# A minibinder on the strands of a PAAR motif-containing protein

The binder covers a surface of short strands and adjoining loops on a bacterial PAAR motif-containing protein, where hydrophobic side chains lie among polar and charged ones.

Target sequence: MSKLVVVERDPVNGKDRHNVTGMTVSNPPVVYTGTAEFAYSGSMTQGLSDLVRVNEIAVALVTSRSALLPPETAPPAGKHSGPTGSSFVPPAPAPQPLSLVITDAPLGTGTPNAAAGSALLTINGVKVLLDGDPIDSCSGIGAPAGSNVRVQGQNFLTCAV

Starting minibinder, 91 residues: SPKIEILPPNFSILIEPDEDDPDYLTVTIYDENGDEIDKITEKLSKKKGIPINFESDGDFDFDVDDDDGKIKLKFKGKIGGYKFDFEIVIN

Folding the sequences together gives this model.
């Protein structure tokens, strides 16, 4: 069984979670303070290998980081990257999605999970990332959210698993 | 055409399929100025142990394997003080 090696700008998708403030859907609206889930949509853009390239595209490592595509603007517009957040965590009543403002910092960075990386393929002692590896999406609520990287930028550098 | 570049500070290695014969792999070594200092063309085969050795700073070995109709090249060694252990698949 082998998996493709992740390269620069391979997509990272999943969920993230943040503390938010906003207004409820009630009538009249009231202030909501709580948490929300968002779709994380980013790519591997930081800390790529400077030692190995595949078709001129840098290889990604367990020390690499993802960033949102498009980048989060400040102040956040009540959503992260990708679809509008679809889940809210108490307190009730539920907020209006369009009123959400993320209150956490930093925004948008994904970090390869401790379980990520090839056990067999290293570049200068640092493990490469493999297709499907878990990426801890940004989160402001104490535990990282779960996303995964998928290989799109190359189809011939693989590693046995 | 797929190509793999290995870029230690003192030299670089380019690995690509041979332009004229897809059964062959070409490994080209450049110095820190980008000048070619060695070029090795080897036939891809299922036989293991196609060694590549250069004088500066170590050696590495690569194996050729056929896995589900793909040619696999495994690179393991130390080059210019950097340890490499990776695999190339050619479709």
């Amino acid at each position: 069984m082998s998996k493709l090696v992740v390269v620069e700008r391979d997509p990272v998708n999943g969920k993230d979670r943040h503390n938010v403030t906003g207004m409820t859907v009630s009538n009249p609206p009231v202030v909501y303070t709580g948490t929300a889930e968002f779709a994380y949509s980013g790519s591997m853009t930081q800390g790529l290998s400077d030692l190995v390239r595949v078709n001129e595209i840098a290889v990604a490592l367990v020390t690499s980081r993802s960033a949102l595509l498009p980048p989060e603007t400040a102040p956040p517009a009540g959503k992260h990257s990708g679809p509008t957040g679809s889940s809210f965590v108490p307190p009730a009543p539920a907020p209006q999605p369009l009123s959400l403002v993320i209150t956490d910092a930093p925004l948008g960075t994904g970090t390869p999970n401790a379980a990520a990386g090839s056990a067999l393929l290293t570049i200068n002692g640092v493990k490469v990332l493999l297709d499907g590896d878990p990426i801890d999406s940004c989160s402001g609520i104490g535990a990282p959210a779960g996303s995964n990287v998928r290989v799109q930028g190359q189809n011939f550098l693989t590693c046995a698993v | 055409s797929p190509k793999i570049e290995i870029l230690p500070p003192n030299f670089s290695i380019l690995i690509e399929p041979d332009e004229d014969d897809p059964d062959y792999l070409t490994v080209t070594i450049y110095d820190e100025n980008g000048d070619e200092i060695d070029k090795i063309t080897e036939k891809l085969s299922k036989k293991k142990g196609i060694p590549i050795n250069f004088e500066s700073d170590g050696d590495f070995d690569f194996d050729v394997d056929d896995d589900d109709g793909k040619i696999k090249l495994k690179f393991k060694g130390k080059i210019g003080g950097y340890k490499f252990d990776f695999e190339i698949v050619i479709n």

All structures and binding outcomes here are predictions from a modelled interface, not measurements.

The binder's first strand and its flanking loops form backbone hydrogen bonds with target Leu51, Arg53 and Asn55, and its seventh strand pairs with target Thr122 and Asn124. Binder Ile4, Phe84, Phe86 and Ile88 meet a hydrophobic patch that includes target Val52, Val54, Leu121, Ile123 and Leu157.

Each mutant is made from the template, the best design so far. Residues belong to the binder unless marked as the target's.

## Leucine 7 to glutamine, glutamate 87 to aspartate

These mutations are predicted to leave the binder less able to bind the target. In the template, loop residue Leu7 bonds to the backbone of target Leu51 and rests against target Arg53, while Glu87 only grazes the surface. The mutant cannot be placed reliably, so contacts do not reveal the cause.

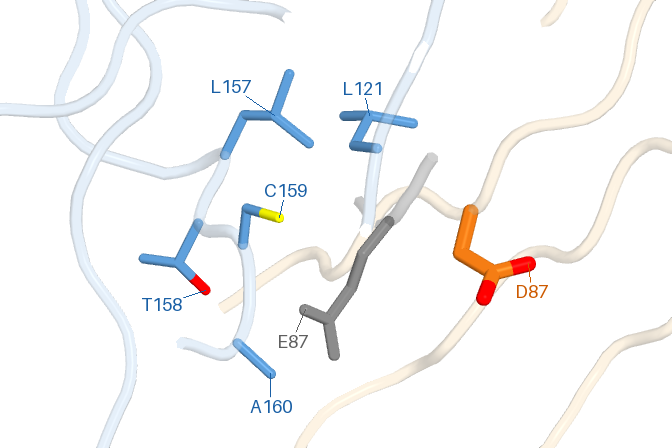
Glutamate 87 to aspartate near target Leu121, Leu157 and Thr158, with the old side chain gray, the new one orange and target residues blue. Dashes in these pictures mark polar contacts in a single prediction; a bond that most other predictions lack is treated as absent in the text.

## Leucine 7 to lysine, glutamate 87 to aspartate

Following these mutations, the complex is expected to be less stable. Its geometry is uncertain. Lysine might repel target Arg53, but the shortened acid at position 87, shared with the previous mutant, is also suspect.

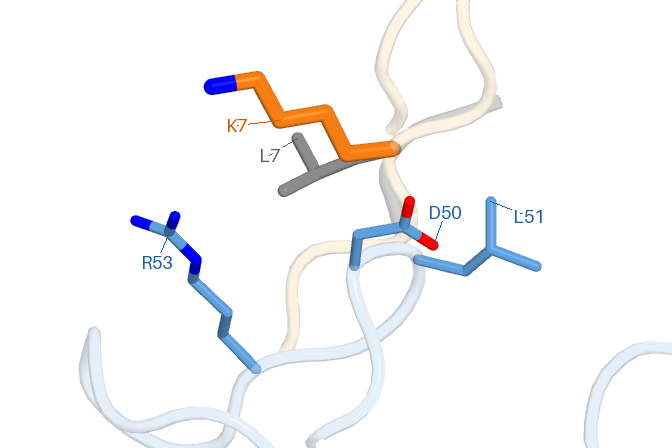
Leucine 7 to lysine beside target Asp50, Leu51 and Arg53.

## Lysine 83 to glutamate, phenylalanine 86 to methionine

In this mutant, predicted binding is far stronger than in the template. Position 83 keeps its backbone bond to target Asn124, while Met86 reaches target Val52 as well as target Leu121, the phenylalanine's partner. Nearby, Glu87 gains a backbone bond to target Leu120, Ile88 meets target Leu121 and Val89 bonds to target Thr158, although Lys3 loses its packing against target Glu56.

Flexible methionine may let the seventh strand settle closer, but its effect cannot be separated from the charge reversal. Both mutations enter the template.

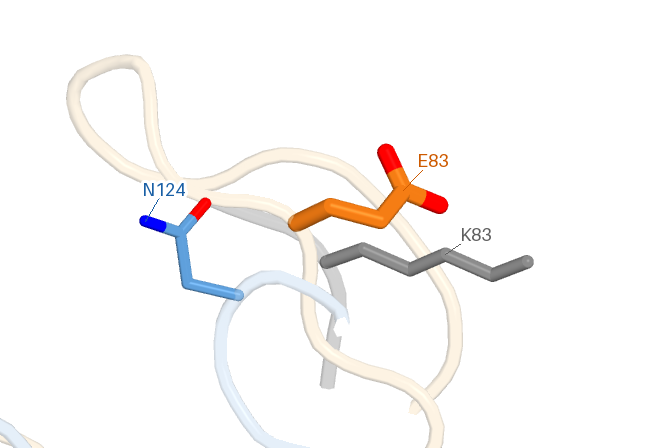
Lysine 83 to glutamate beside target Asn124.

## Glutamate 5 to tyrosine, leucine 7 to glutamate

This pair is predicted to leave the binder far less able to bind. No dependable pose emerges. Tyrosine cannot keep the salt bridge from Glu5 to target Arg53, and glutamate probably suits target Leu51 less than leucine does.

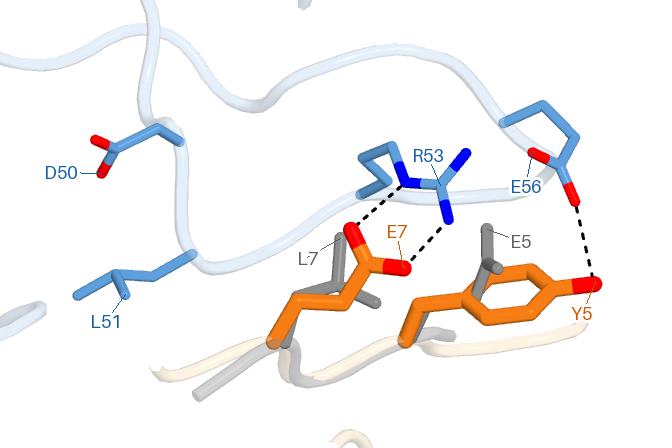
Glutamate 5 to tyrosine and leucine 7 to glutamate near target Leu51, Arg53 and Glu56.

## Serine 1 to glutamine, lysine 3 to isoleucine

After these mutations, the modelled complex is much less stable. Ser1 only brushes target Asn55, whereas Lys3 hydrogen-bonds to it and forms a salt bridge with target Glu56. Losing that charge may matter, though the mutant's placement is too uncertain to tell.

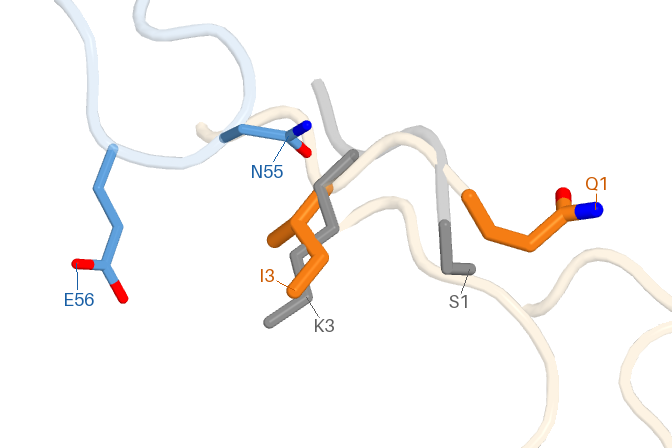
Serine 1 to glutamine and lysine 3 to isoleucine beside target Asn55 and Glu56.

## Isoleucine 4 to tyrosine, isoleucine 88 to tyrosine

Here computed binding is far weaker than in the template. Both isoleucines lie against target Leu157, and Ile88 also meets target Leu121. Two large, polar-tipped rings plausibly overcrowd this patch, but no reliable structure confirms it.

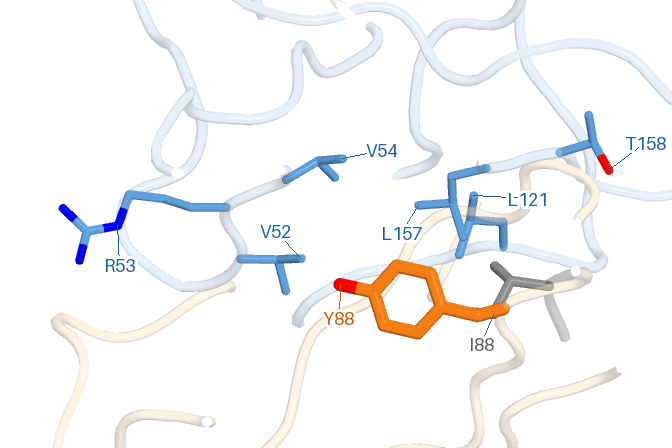
Isoleucine 88 to tyrosine, laid onto the template's pose, near target Val52, Leu121 and Leu157.

## Isoleucine 6 to proline, glutamate 83 to proline

The prolines are expected to leave the binder much less able to bind. Ile6 scarcely contacts the target, but Glu83 pairs with the backbone of target Asn124. Proline lacks an amide hydrogen and could distort either strand, consistent with the mutant's unresolved pose.

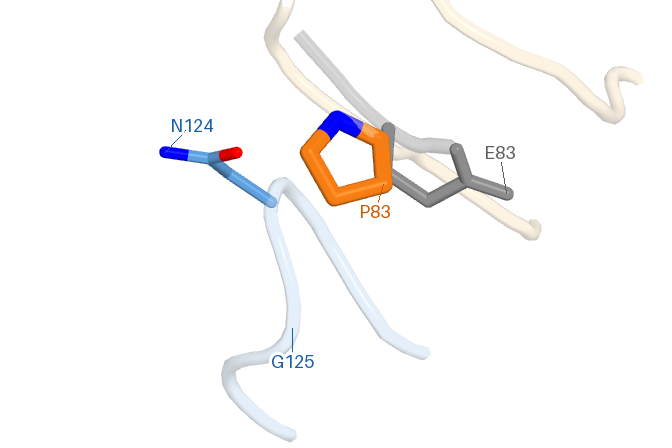
Glutamate 83 to proline, laid onto the template's pose, beside target Asn124 and Gly125.

## Proline 8 to glutamine, valine 89 to glutamate

With these mutations, the complex is predicted to be far less stable. Pro8 only skims target Leu51, though its rigidity may shape the loop. Val89 bonds to target Thr158 through its backbone, which glutamate could also do. Without a trustworthy pose, the cause stays open.

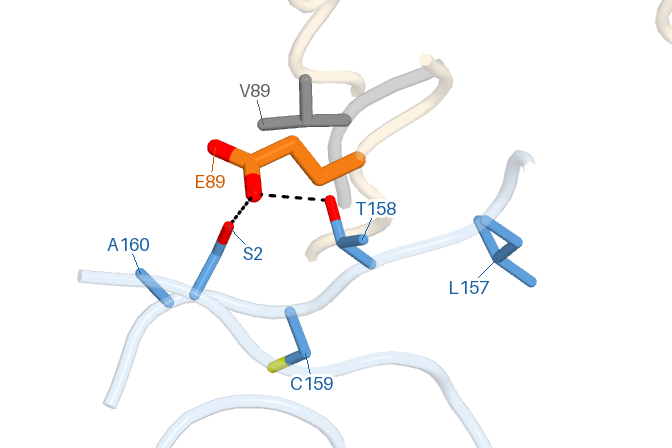
Valine 89 to glutamate near target Ser2, Leu157 and Thr158.

## Glycine 49 to arginine, valine 89 to glutamate

In this mutant, modelled binding is stronger than in the template. Glu89 keeps the backbone pairing with target Thr158, and its carboxylate adds hydrogen bonds to target Ser2 and Thr158. Loop position 49 makes no lasting contact before or after.

The new bonds offer an explanation, although an indirect contribution from Arg49 is possible. They also suggest that the previous loss involves replacing Pro8. Both mutations are carried forward.

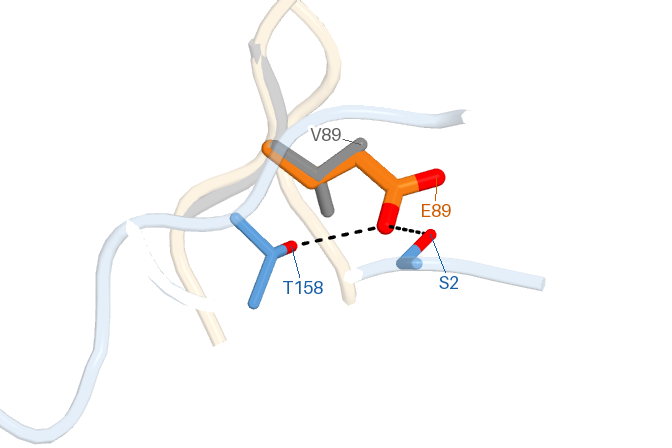
Valine 89 to glutamate beside target Ser2 and Thr158.

## Isoleucine 88 to leucine, glutamate 89 to tyrosine

These mutations are predicted to leave the binder about as able to bind. Leu88 still covers target Leu121 and Leu157. Tyr89 keeps the backbone pairing but loses the side-chain hydrogen bonds, and Glu87 no longer leans on target Leu120. The contacts do not show what offsets these losses. The template stays.

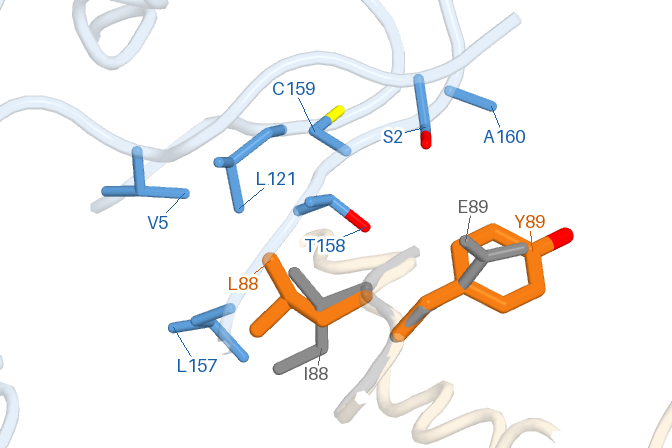
Isoleucine 88 to leucine and glutamate 89 to tyrosine near target Ser2, Leu121, Leu157 and Thr158.

## Proline 2 to tryptophan, methionine 86 to proline

Following this pair, computed stability falls sharply. Pro2 rests on target Phe156 and Met86 on target Leu121, but their replacements cannot be located with confidence. A proline midway along the seventh strand probably disrupts pairing, and the bulky tryptophan may contribute.

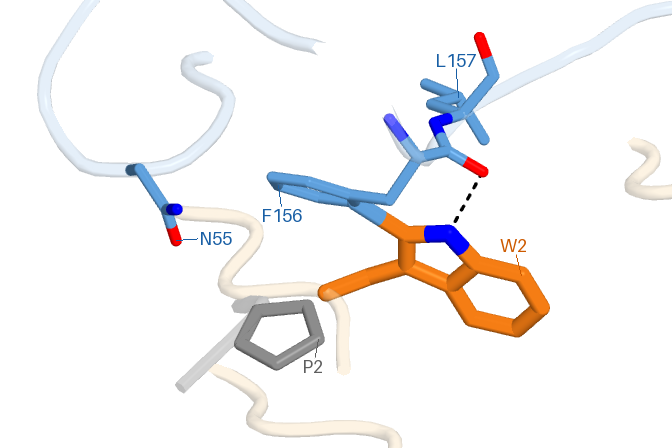
Proline 2 to tryptophan near target Asn55, Phe156 and Leu157.

## Phenylalanine 84 to methionine, glutamate 87 to lysine

This mutant's predicted hold on the target is far weaker than the template's. Phe84 spans target Leu51, Val52 and Ile123, while Glu87 bonds to and lies against target Leu120. With no firm pose, either the lost ring or the reversed charge could be responsible.

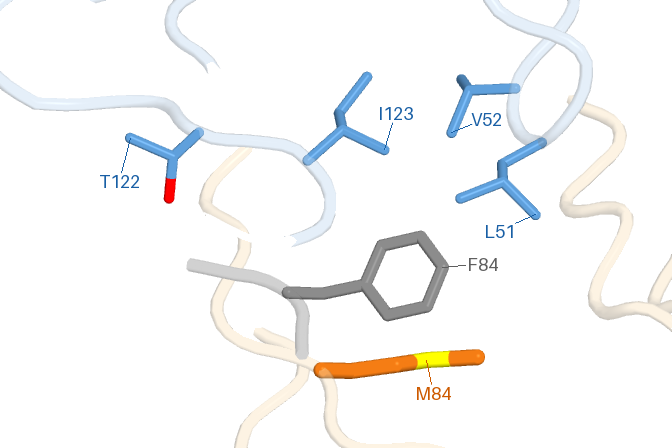
Phenylalanine 84 to methionine among target Leu51, Val52, Thr122 and Ile123.

## Leucine 7 to tyrosine, methionine 86 to tyrosine

The tyrosines are expected to leave the binder far less able to bind. Leu7 fits against target Leu51 and Arg53, and Met86 against target Leu121. Rigid rings may fit these sites poorly, though the new arrangement is undetermined.

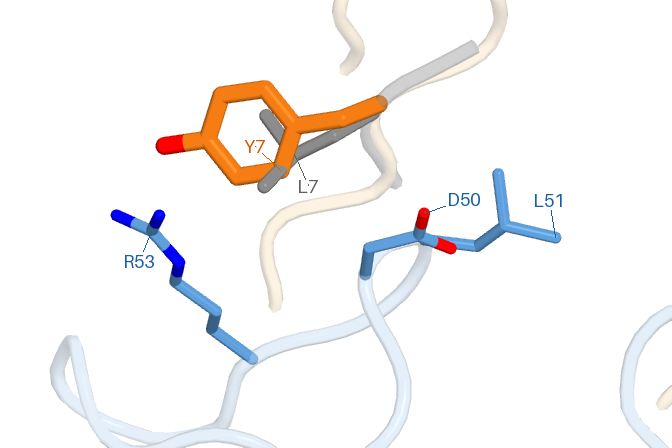
Leucine 7 to tyrosine beside target Asp50, Leu51 and Arg53.

## Leucine 7 to glutamine, asparagine 91 to aspartate

After these mutations, the modelled complex is about equally stable. Gln7 retains leucine's contacts and adds a hydrogen bond to target Arg53. Terminal Asp91 keeps the backbone pairing with target Phe156 and rests against it, but loses asparagine's side-chain bonds to target Phe156 and Thr158. Phe84 also loses its packing with target Val52.

Gains and losses may cancel, and the template stays. Glutamine's tolerance here points toward Asp87 as the first mutant's liability.

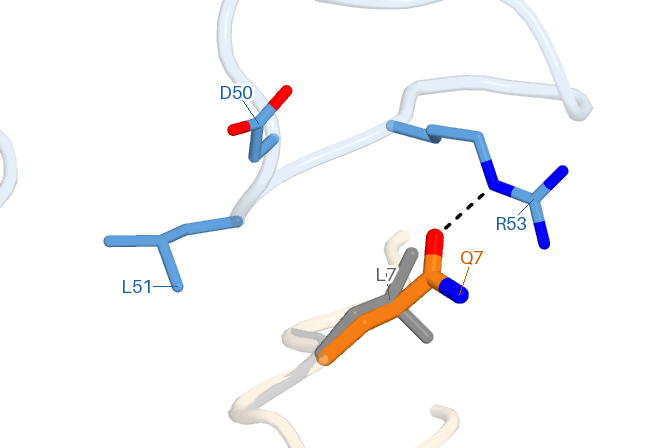
Leucine 7 to glutamine beside target Asp50, Leu51 and Arg53.

## Isoleucine 6 to serine, isoleucine 88 to proline

Here predicted binding is much weaker than in the template. No convincing pose results. Proline may bend the strand where Ile88 meets target Leu121 and Leu157, while serine, at a position with little target contact, might loosen the binder's own fold.

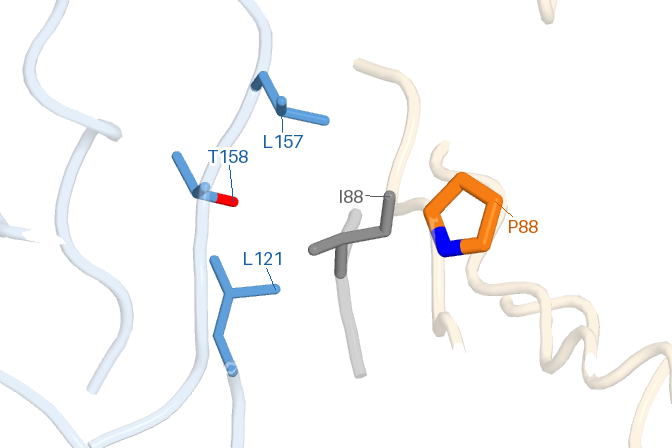
Isoleucine 88 to proline, laid onto the template's pose, near target Leu121, Leu157 and Thr158.

## Proline 2 to arginine, isoleucine 88 to valine

This pair is predicted to leave the binder better able to bind. Arg2 keeps the contact with target Phe156, and the smaller Val88 still reaches target Leu121 and Leu157. Elsewhere, Ser1 gains hydrogen bonds to target Asn55 and Ile90 settles against target Phe156. Both chain ends may seat better, though neither mutation can be credited alone. Both join the template.

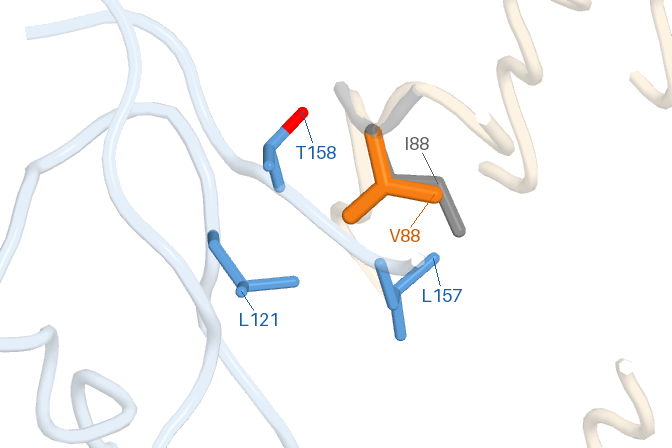
Isoleucine 88 to valine near target Leu121, Leu157 and Thr158.

## Arginine 2 to glutamine, leucine 7 to aspartate

Following these mutations, the complex is expected to be far less stable. Its arrangement is unclear. Short, charged aspartate probably cannot reproduce leucine's packing against target Leu51 and Arg53, and glutamine may cover target Phe156 less well than arginine.

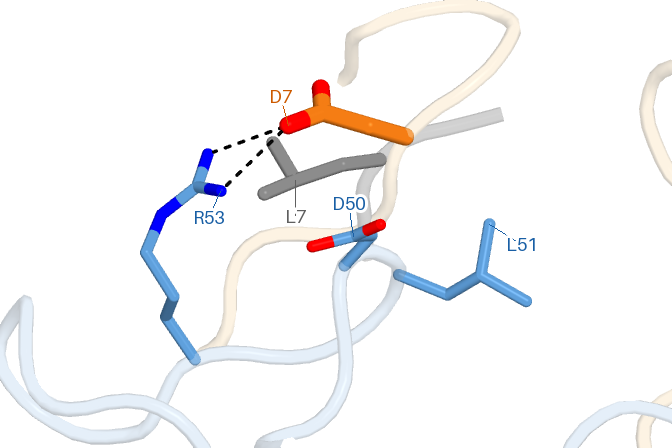
Leucine 7 to aspartate beside target Asp50, Leu51 and Arg53.

## The resulting design

The best design combines proline 2 to arginine, glycine 49 to arginine, lysine 83 to glutamate, phenylalanine 86 to methionine, isoleucine 88 to valine and valine 89 to glutamate. It is predicted to bind far better than the starting design, with a confidently modelled interface.

Final sequence: SRKIEILPPNFSILIEPDEDDPDYLTVTIYDENGDEIDKITEKLSKKKRIPINFESDGDFDFDVDDDDGKIKLKFKGKIGGYEFDMEVEIN

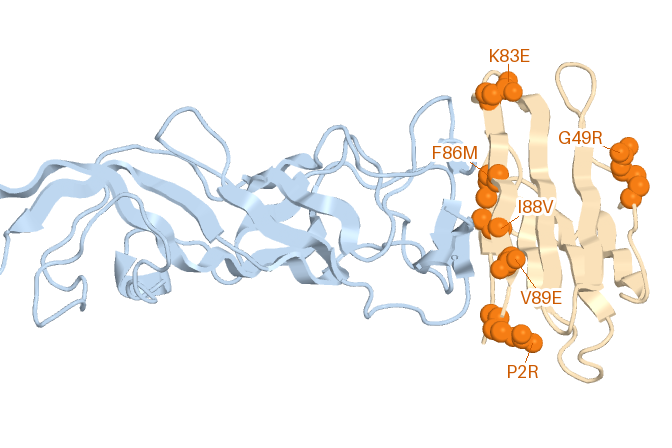
The whole final complex, with the target pale blue, the binder pale orange and side chains that differ from the start as orange spheres.

## What this target wants from a binder

The predictions favor two stretches of backbone pairing: binder positions 3, 5 and 7 with target Asn55, Arg53 and Leu51, and positions 83, 85, 87, 89 and 91 with target Asn124, Thr122, Leu120, Thr158 and Phe156.

Against the hydrophobic patch they favor Phe84, flexible Met86 and compact aliphatic side chains at 4 and 88, with Arg2 and Ile90 covering target Phe156. Around it, they favor leucine or glutamine at 7, hydrogen-bonding side chains at 89 and 91, and keeping Lys3, Glu5, Pro8, Glu83 and Glu87.

They disfavor proline within the pairing strands, tyrosine at 4, 86 or 88, and charged residues at 7. Because the mutations come in pairs, each single-position preference remains an inference.